Refining a minibinder against a Mycobacteroides dioxygenase

The target was a dioxygenase from Mycobacteroides, or possibly one domain of it. Its site spanned strands, loops and short helical stretches, mixing hydrophobic residues with charged and polar ones.

Target sequence: MSNLWPPVAAAAPPGFPDLAGYTKVNLAEYAQQTIGQLFVFDTPDGLHCEITEPHYRPLQFACHGALPGVPEGVDHVLAATMPAEDFATTSKNPVVEFGAPYGATRELSGALLPPMHYITALNITCAVDGAGMTACRYRSDDGARQYGFVLSPSGSAIL

The starting binder had 83 residues and three helices: MSRKERRKARQKKEAEELAEKAEEILEKYKDSDLEGLIKALEEVTKISDKVYEILKKNDGSLRLASFVNHVEIDLAQKVIKKL

Co-folded model of the target and the binder:
Amino acid sequence: MSNLWPPVAAAAPPGFPDLAGYTKVNLAEYAQQTIGQLFVFDTPDGLHCEITEPHYRPLQFACHGALPGVPEGVDHVLAATMPAEDFATTSKNPVVEFGAPYGATRELSGALLPPMHYITALNITCAVDGAGMTACRYRSDDGARQYGFVLSPSGSAIL
Amino acid sequence: MSRKERRKARQKKEAEELAEKAEEILEKYKDSDLEGLIKALEEVTKISDKVYEILKKNDGSLRLASFVNHVEIDLAQKVIKKL
Repeated sequence: MSNLWPPVAAAAPPGFPDLAGYTKVNLAEYAQQTIGQLFVFDTPDGLHCEITEPHYRPLQFACHGALPGVPEGVDHVLAATMPAEDFATTSKNPVVEFGAPYGATRELSGALLPPMHYITALNITCAVDGAGMTACRYRSDDGARQYGFVLSPSGSAIL
Repeated sequence: MSRKERRKARQKKEAEELAEKAEEILEKYKDSDLEGLIKALEEVTKISDKVYEILKKNDGSLRLASFVNHVEIDLAQKVIKKL
């Protein structure tokens, strides 16, 4: 995985954390009623994040806000996978994109994901620490497919 | 510009116009009564279907598809709140 931006001189951005010291939250506390499945959480450093599989649409996870470790004006990161049976000929699955949000109309806010905790839904795990890191990763059942992002003050990266 | 490149450009423009339409519908109906919100949700769901079909053909814009899905989510939550 490559770093999208130069790291700060002191450190490279971290990979996905070892969860051994983290506590898993109760997923039900983060669920919101809607069409499809939606789990929403806020991070200790003020990001708004979601994991969603909208009805008949691809699985997605994203964070928005004042993203750490990215250029000015980048305030959204989105990851998705397209179902293989729908896109058998595509080479762009999965996709992770940093950028500005499209449109100005969406802000979801949820319960806090506390420091040193993680949430797992739909094969996606998002973890936060006490130092401004938020990392989210899809991992297939066999572990062979992994993708996502790490956001941190030392720099952000696609996994 | 090849035929494939021209088709992809037209499809990208169409998806962007559809996303703008979805946002316009949300803005027009966001404070509506239940009947208006249901109508808006139905219209945006049709738009989302079209954007999804473009994405399937074009390995298309994840952010546009995600945006329209979020408009659907917003309208659906507003409908649920008024039930």

No experiments stand behind these structures and outcomes; all are computed predictions. Each trial made swaps in the best binder so far, the baseline.

Trial 1 combined Ser48Phe and Phe67Arg. Ser48 hydrogen-bonded to target Arg57, and Phe67 lay against target Tyr102. With these swaps, predicted binding held about steady, and the baseline stayed. Each new side chain rested on the same partner, though the hydrogen bond disappeared. Opposing effects may have cancelled.

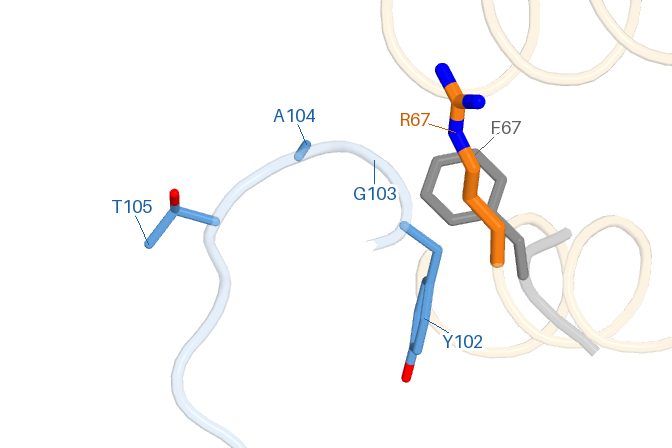
Phe67Arg near target Tyr102, with the old side chain gray, the new one orange and target residues blue. Only one of the repeated predictions is pictured each time, with dashes for its possible hydrogen bonds; the discussion ignores those that don't recur across predictions.

Trial 2 made Lys56Met, Asp59Thr, Val71Asp and Glu72Gln. Lys56 grazed target Asp86, Asp59 touched target Lys92, Val71 had no lasting contact, and Glu72 met target Ile35 and formed a salt bridge with Arg57. The computed verdict was strongly unfavorable, with no reliable binding arrangement. Removing that bridge or putting charge at a possibly buried position could have contributed.

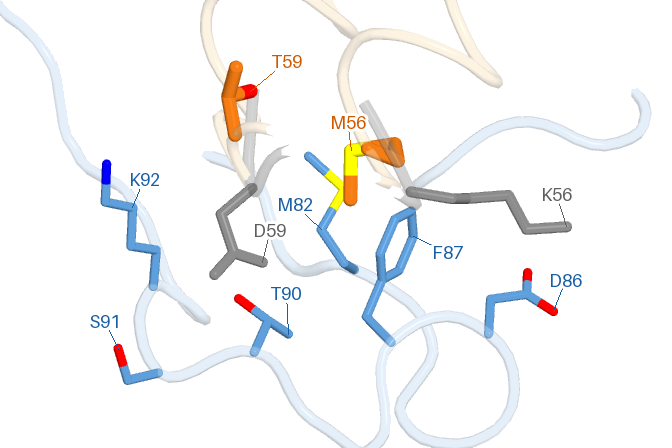
Lys56Met and Asp59Thr, overlaid on the baseline pose, near target Asp86 and Lys92.

Trial 3 introduced Glu23Ile, Leu62Asp, Ser66Arg and Ala76Leu. The old residues respectively brushed target Ala104, sat on its Leu78, Ala80 and Val95, touched its Leu78, and met its Ile35. This binder fell far below the baseline in predicted binding and had no dependable pose. Burying charge against a hydrophobic patch is costly, making Leu62Asp a plausible but unproven cause.

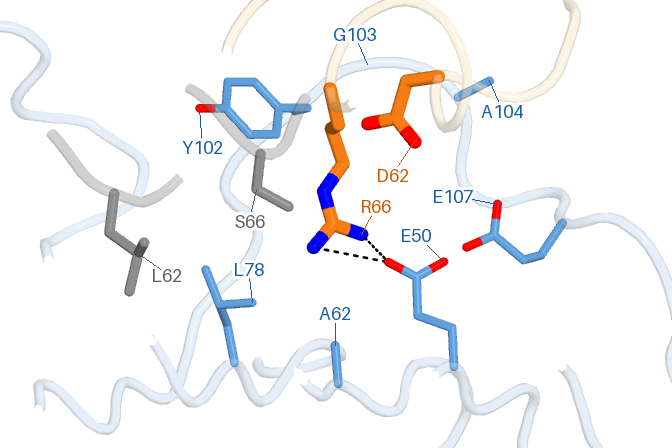
Ser66Arg and Leu62Asp near target Glu50, Leu78 and Tyr102.

Trial 4 made Ala65Met alone, at a third-helix position without steady target contact. Incorporating it was predicted to boost affinity, and it entered the baseline. Methionine reached target Pro58, while binder Leu62 picked up target Met82. The long, flexible side chain probably filled space that alanine left empty.

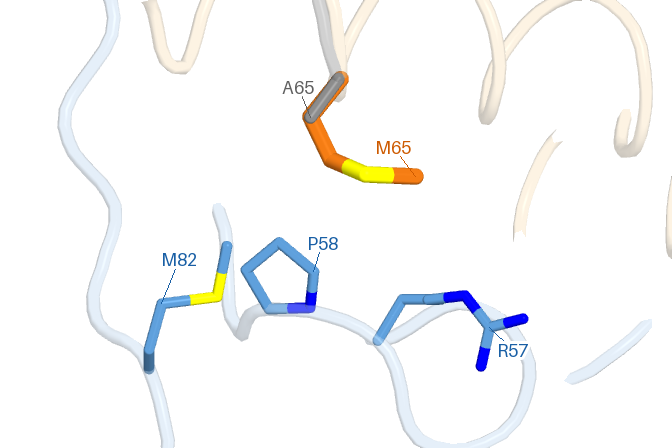
Ala65Met beside target Arg57, Pro58 and Met82.

Trial 5 combined Leu26Ser, Leu55Ile, Asp59Gly and Ile80Val. In this baseline, the old residues respectively touched target Arg106, rested on its Phe87, hydrogen-bonded to its Ser91, and covered its Gln33 and Thr34. The swaps left the modelled binder less sticky. Ser26 barely reached its partner, Ile55 moved to target Met82, Gly59 lost contact, and Val80 kept only target Gln33. Trimming several side chains probably thinned the interface.

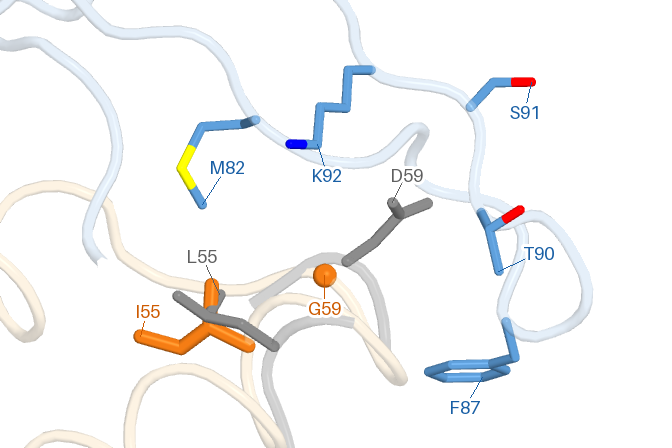
Asp59Gly and Leu55Ile near target Met82, Phe87 and Ser91.

Trial 6 paired Leu26Val with Gln77His. Leu26 leaned on target Arg106, and Gln77 hydrogen-bonded to target Gln32. With this pair, predicted binding weakened. Valine only skimmed the arginine, while histidine bonded to the backbone of target Gln33 and touched Leu108. These new contacts apparently failed to repay the losses.

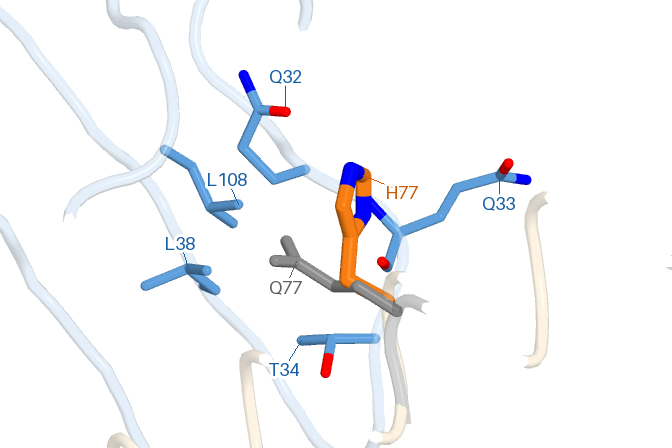
Gln77His near target Gln32, Gln33 and Leu108.

Trial 7 made Leu55Thr and Asp74Phe. Leu55 rested on target Phe87, and Asp74 now barely reached target Arg106. The computed effect on binding was favorable, and both swaps joined the baseline. Thr55 met target Met82, Phe74 grazed target Glu107, and binder Arg63 gained hydrogen bonds to target His76 and the Glu97 backbone. Removing an acid near Glu107 may have helped, but neither swap was tested alone.

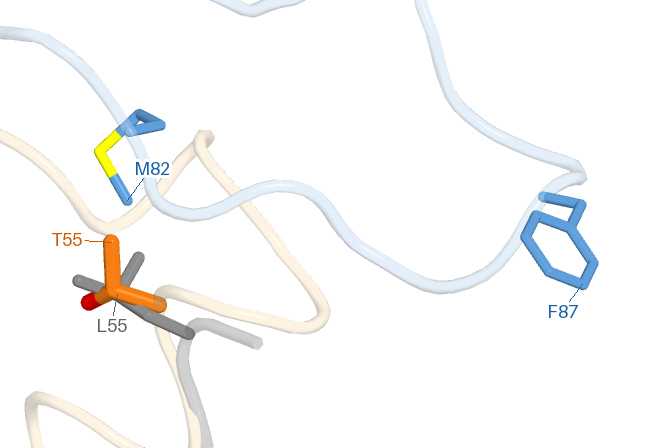
Leu55Thr near target Met82 and Phe87.

Trial 8 combined Leu26Ile and Asp49Gly. Leu26 touched target Arg106, and Asp49 formed a salt bridge with target Arg57. This binder was predicted to underperform the baseline. Ile26 lost contact, Gly49 hardly touched Arg57, and binder Glu72 also lost its bridge to that arginine. Depriving Arg57 of acidic partners probably hurt, and glycine can also loosen a helix.

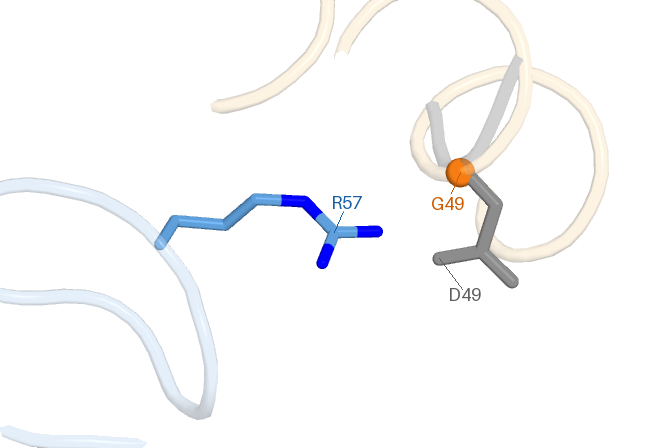
Asp49Gly beside target Arg57.

Trial 9 tested Ser48Tyr alone, replacing the second-helix serine that hydrogen-bonded to target Arg57. Incorporating it was expected to reduce affinity. Tyrosine lay against the arginine without that bond, and binder Asn69 lost its contact there. A small hydroxyl side chain seemed to suit this spot better than a ring.

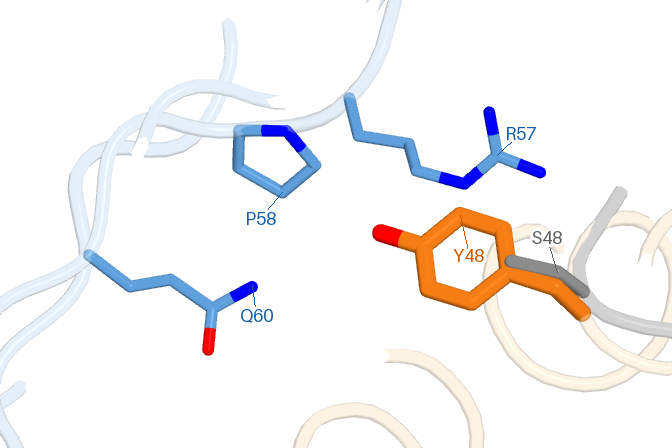
Ser48Tyr near target Arg57, Pro58 and Gln60.

Trial 10 paired Ser48Trp with Arg63Tyr. Ser48 bonded to target Arg57, while Arg63 formed a salt bridge with target Glu97 and hydrogen bonds to its backbone and to His76. The swaps made the modelled binder far less sticky. Tryptophan covered target Arg57 and Pro58, but tyrosine found no steady partner. Losing the arginine's charge and reach probably added to any cost at position 48.

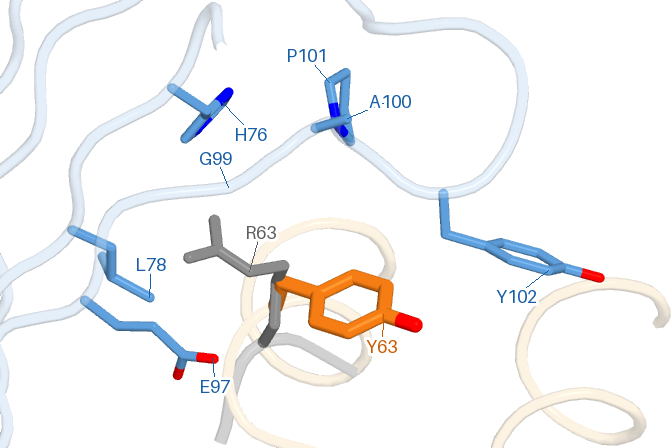
Arg63Tyr near target His76, Glu97 and Ala100.

Trial 11 made Lys4Arg, Thr55Leu, Asp59Ser and Phe67Arg. Lys4 had no regular contact, Thr55 touched target Met82, Asp59 now formed a salt bridge with target Lys92, and Phe67 covered target Tyr102 and Gly103. With these swaps, predicted binding improved, and all were carried forward. Leu55 kept Met82, Arg67 kept Tyr102, and neither Arg4 nor Ser59 held the target. Binder Tyr52 regained target Arg57 and a hydrogen bond to Asp86. Better seating of the second helix may explain the gain, though no single swap could be credited.

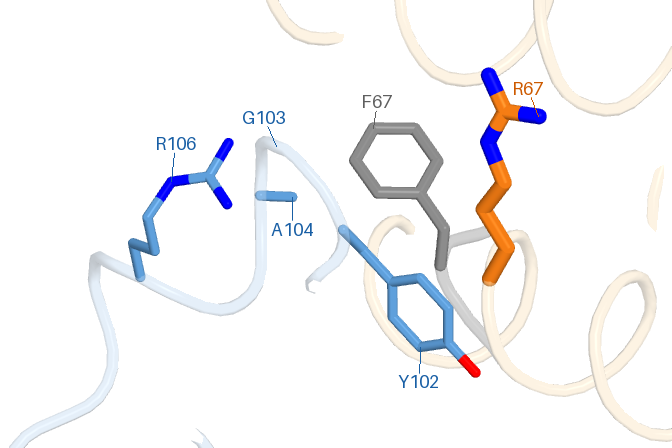
Phe67Arg near target Tyr102, Gly103 and Arg106.

Trial 12 combined Phe74Ile and Ala76Leu. Phe74 touched target Glu107, and Ala76 nestled against target Thr34 and Ile35. The predicted effect was strongly unfavorable. Ile74 added target Ala104 and Leu108, and Leu76 kept alanine's partners, but binder Asn58 lost its hold on target Thr90 and Ser91. Extra bulk at position 76 may have tilted the binder away from that distant loop.

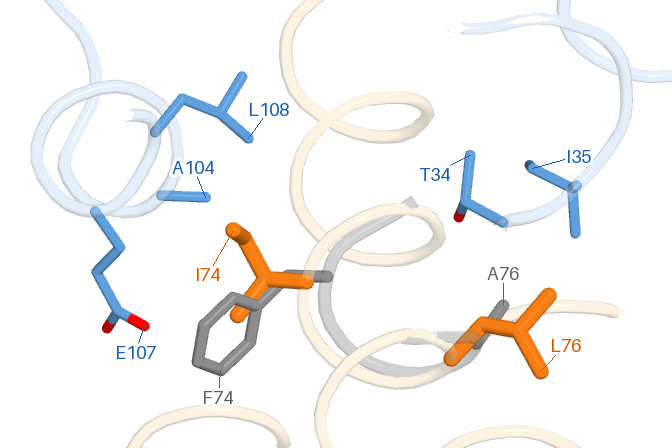
Phe74Ile and Ala76Leu near target Thr34, Ile35 and Glu107.

Trial 13 tried Ser48Phe alone, again replacing the serine bonded to target Arg57. This binder trailed the baseline by a wide margin in predicted binding. Phenylalanine lay on the arginine, the pose shifted, and binder Tyr52 lost target Arg57 while binder Asn58 lost Thr90. The ring probably crowded the site. Its neutral showing in trial 1, with another swap and an earlier baseline, suggested that the cost depended on context.

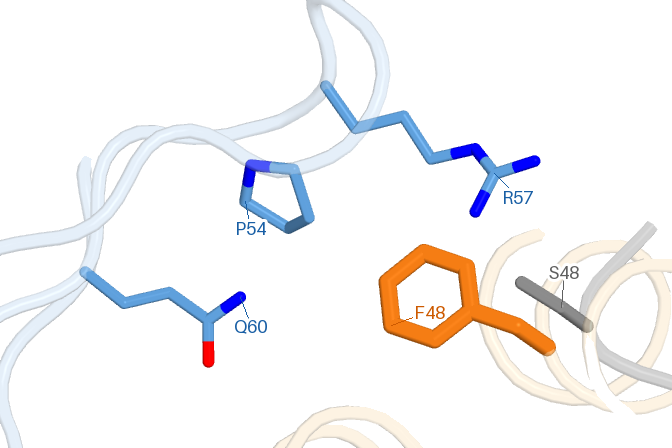
Ser48Phe near target Pro54, Arg57 and Gln60.

Trial 14 made Glu72Ser, Phe74Tyr, Gln77Gly and Ile80Val. The old residues respectively touched target Ile35, met its Glu107, hydrogen-bonded to its Gln32, and covered its Gln33 and Thr34. Incorporating the swaps was predicted to reduce affinity sharply. Ser72 and Tyr74 made only glancing contacts, Gly77 bonded through its backbone to target Thr34, and Val80 kept only Gln33. Shorter side chains probably loosened this end of the third helix.

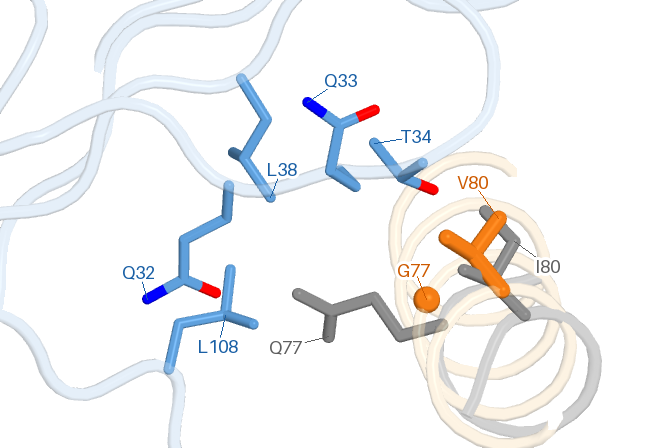
Gln77Gly and Ile80Val near target Gln32, Gln33 and Thr34.

Trial 15 paired Asn58Gln with Glu72Phe. Asn58 touched target Thr90 and hydrogen-bonded to Ser91, while Glu72 rested on target Ile35. The swaps rendered the binder much less sticky in the prediction. Phe72 kept Ile35, but Gln58 lost contact and binder Leu55 left target Met82. Glutamine's extra length may have spoiled the loop's hydrogen bonds, although the ring could also be responsible.

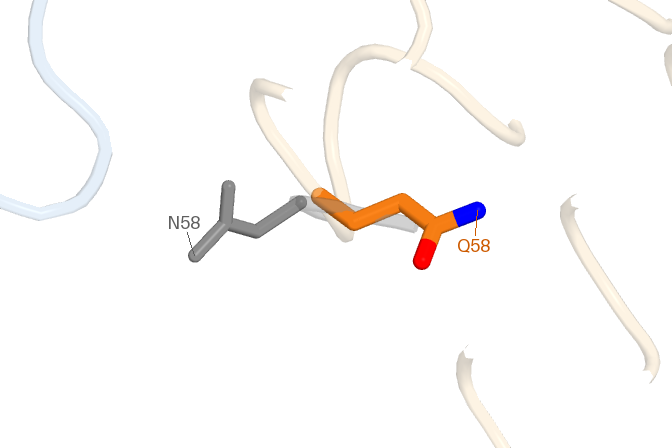
Asn58Gln, with the old binder overlaid on the new pose and no target residue near enough to draw.

The best design came from trial 11. It carried Lys4Arg, Asp59Ser, Ala65Met, Phe67Arg and Asp74Phe, with Leu55 restored, and was predicted to bind far better than the start, through a confidently modelled interface.

Final sequence: MSRRERRKARQKKEAEELAEKAEEILEKYKDSDLEGLIKALEEVTKISDKVYEILKKNSGSLRLMSRVNHVEIFLAQKVIKKL

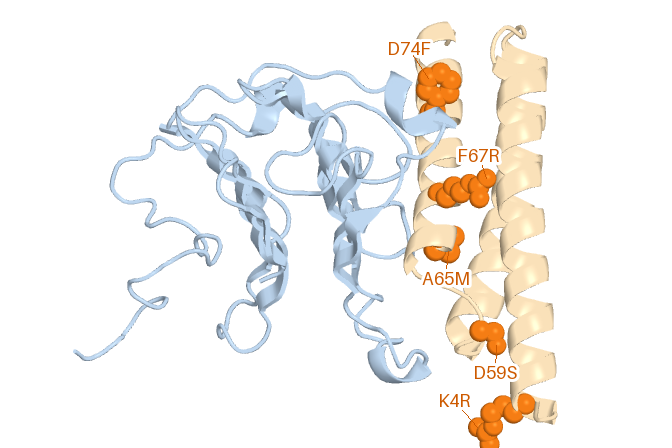
The final complex, with the target pale blue, the binder pale orange and side chains changed from the start as orange spheres.

The predictions favored a hydrophobic center, with binder Leu62 on target Ala80, Met82 and Val95, Met65 on target Pro58, and aromatic Tyr52 spanning target Arg57 to Asp86. Polar partners surrounded it: small Ser48 and acidic Asp49 for target Arg57, short Asn58 for target Ser91, and long, positive Arg63 for target Glu97. Along the third helix, the preferred binder placed Ser66, Arg67 and His70 against target Tyr102, and Glu72, small Ala76, Gln77 and Ile80 along the target's Gln32 to Ile35 loop.

The clearest thing to avoid was an aromatic ring at binder position 48. Charge at 62, leucine at 76, and replacing Leu26, Asp49, Asn58, Arg63, Glu72, Gln77 or Ile80 also accompanied weaker predicted binding, though only in combination with other swaps. Overall, the predictions favored filling open space while preserving the polar contacts around it.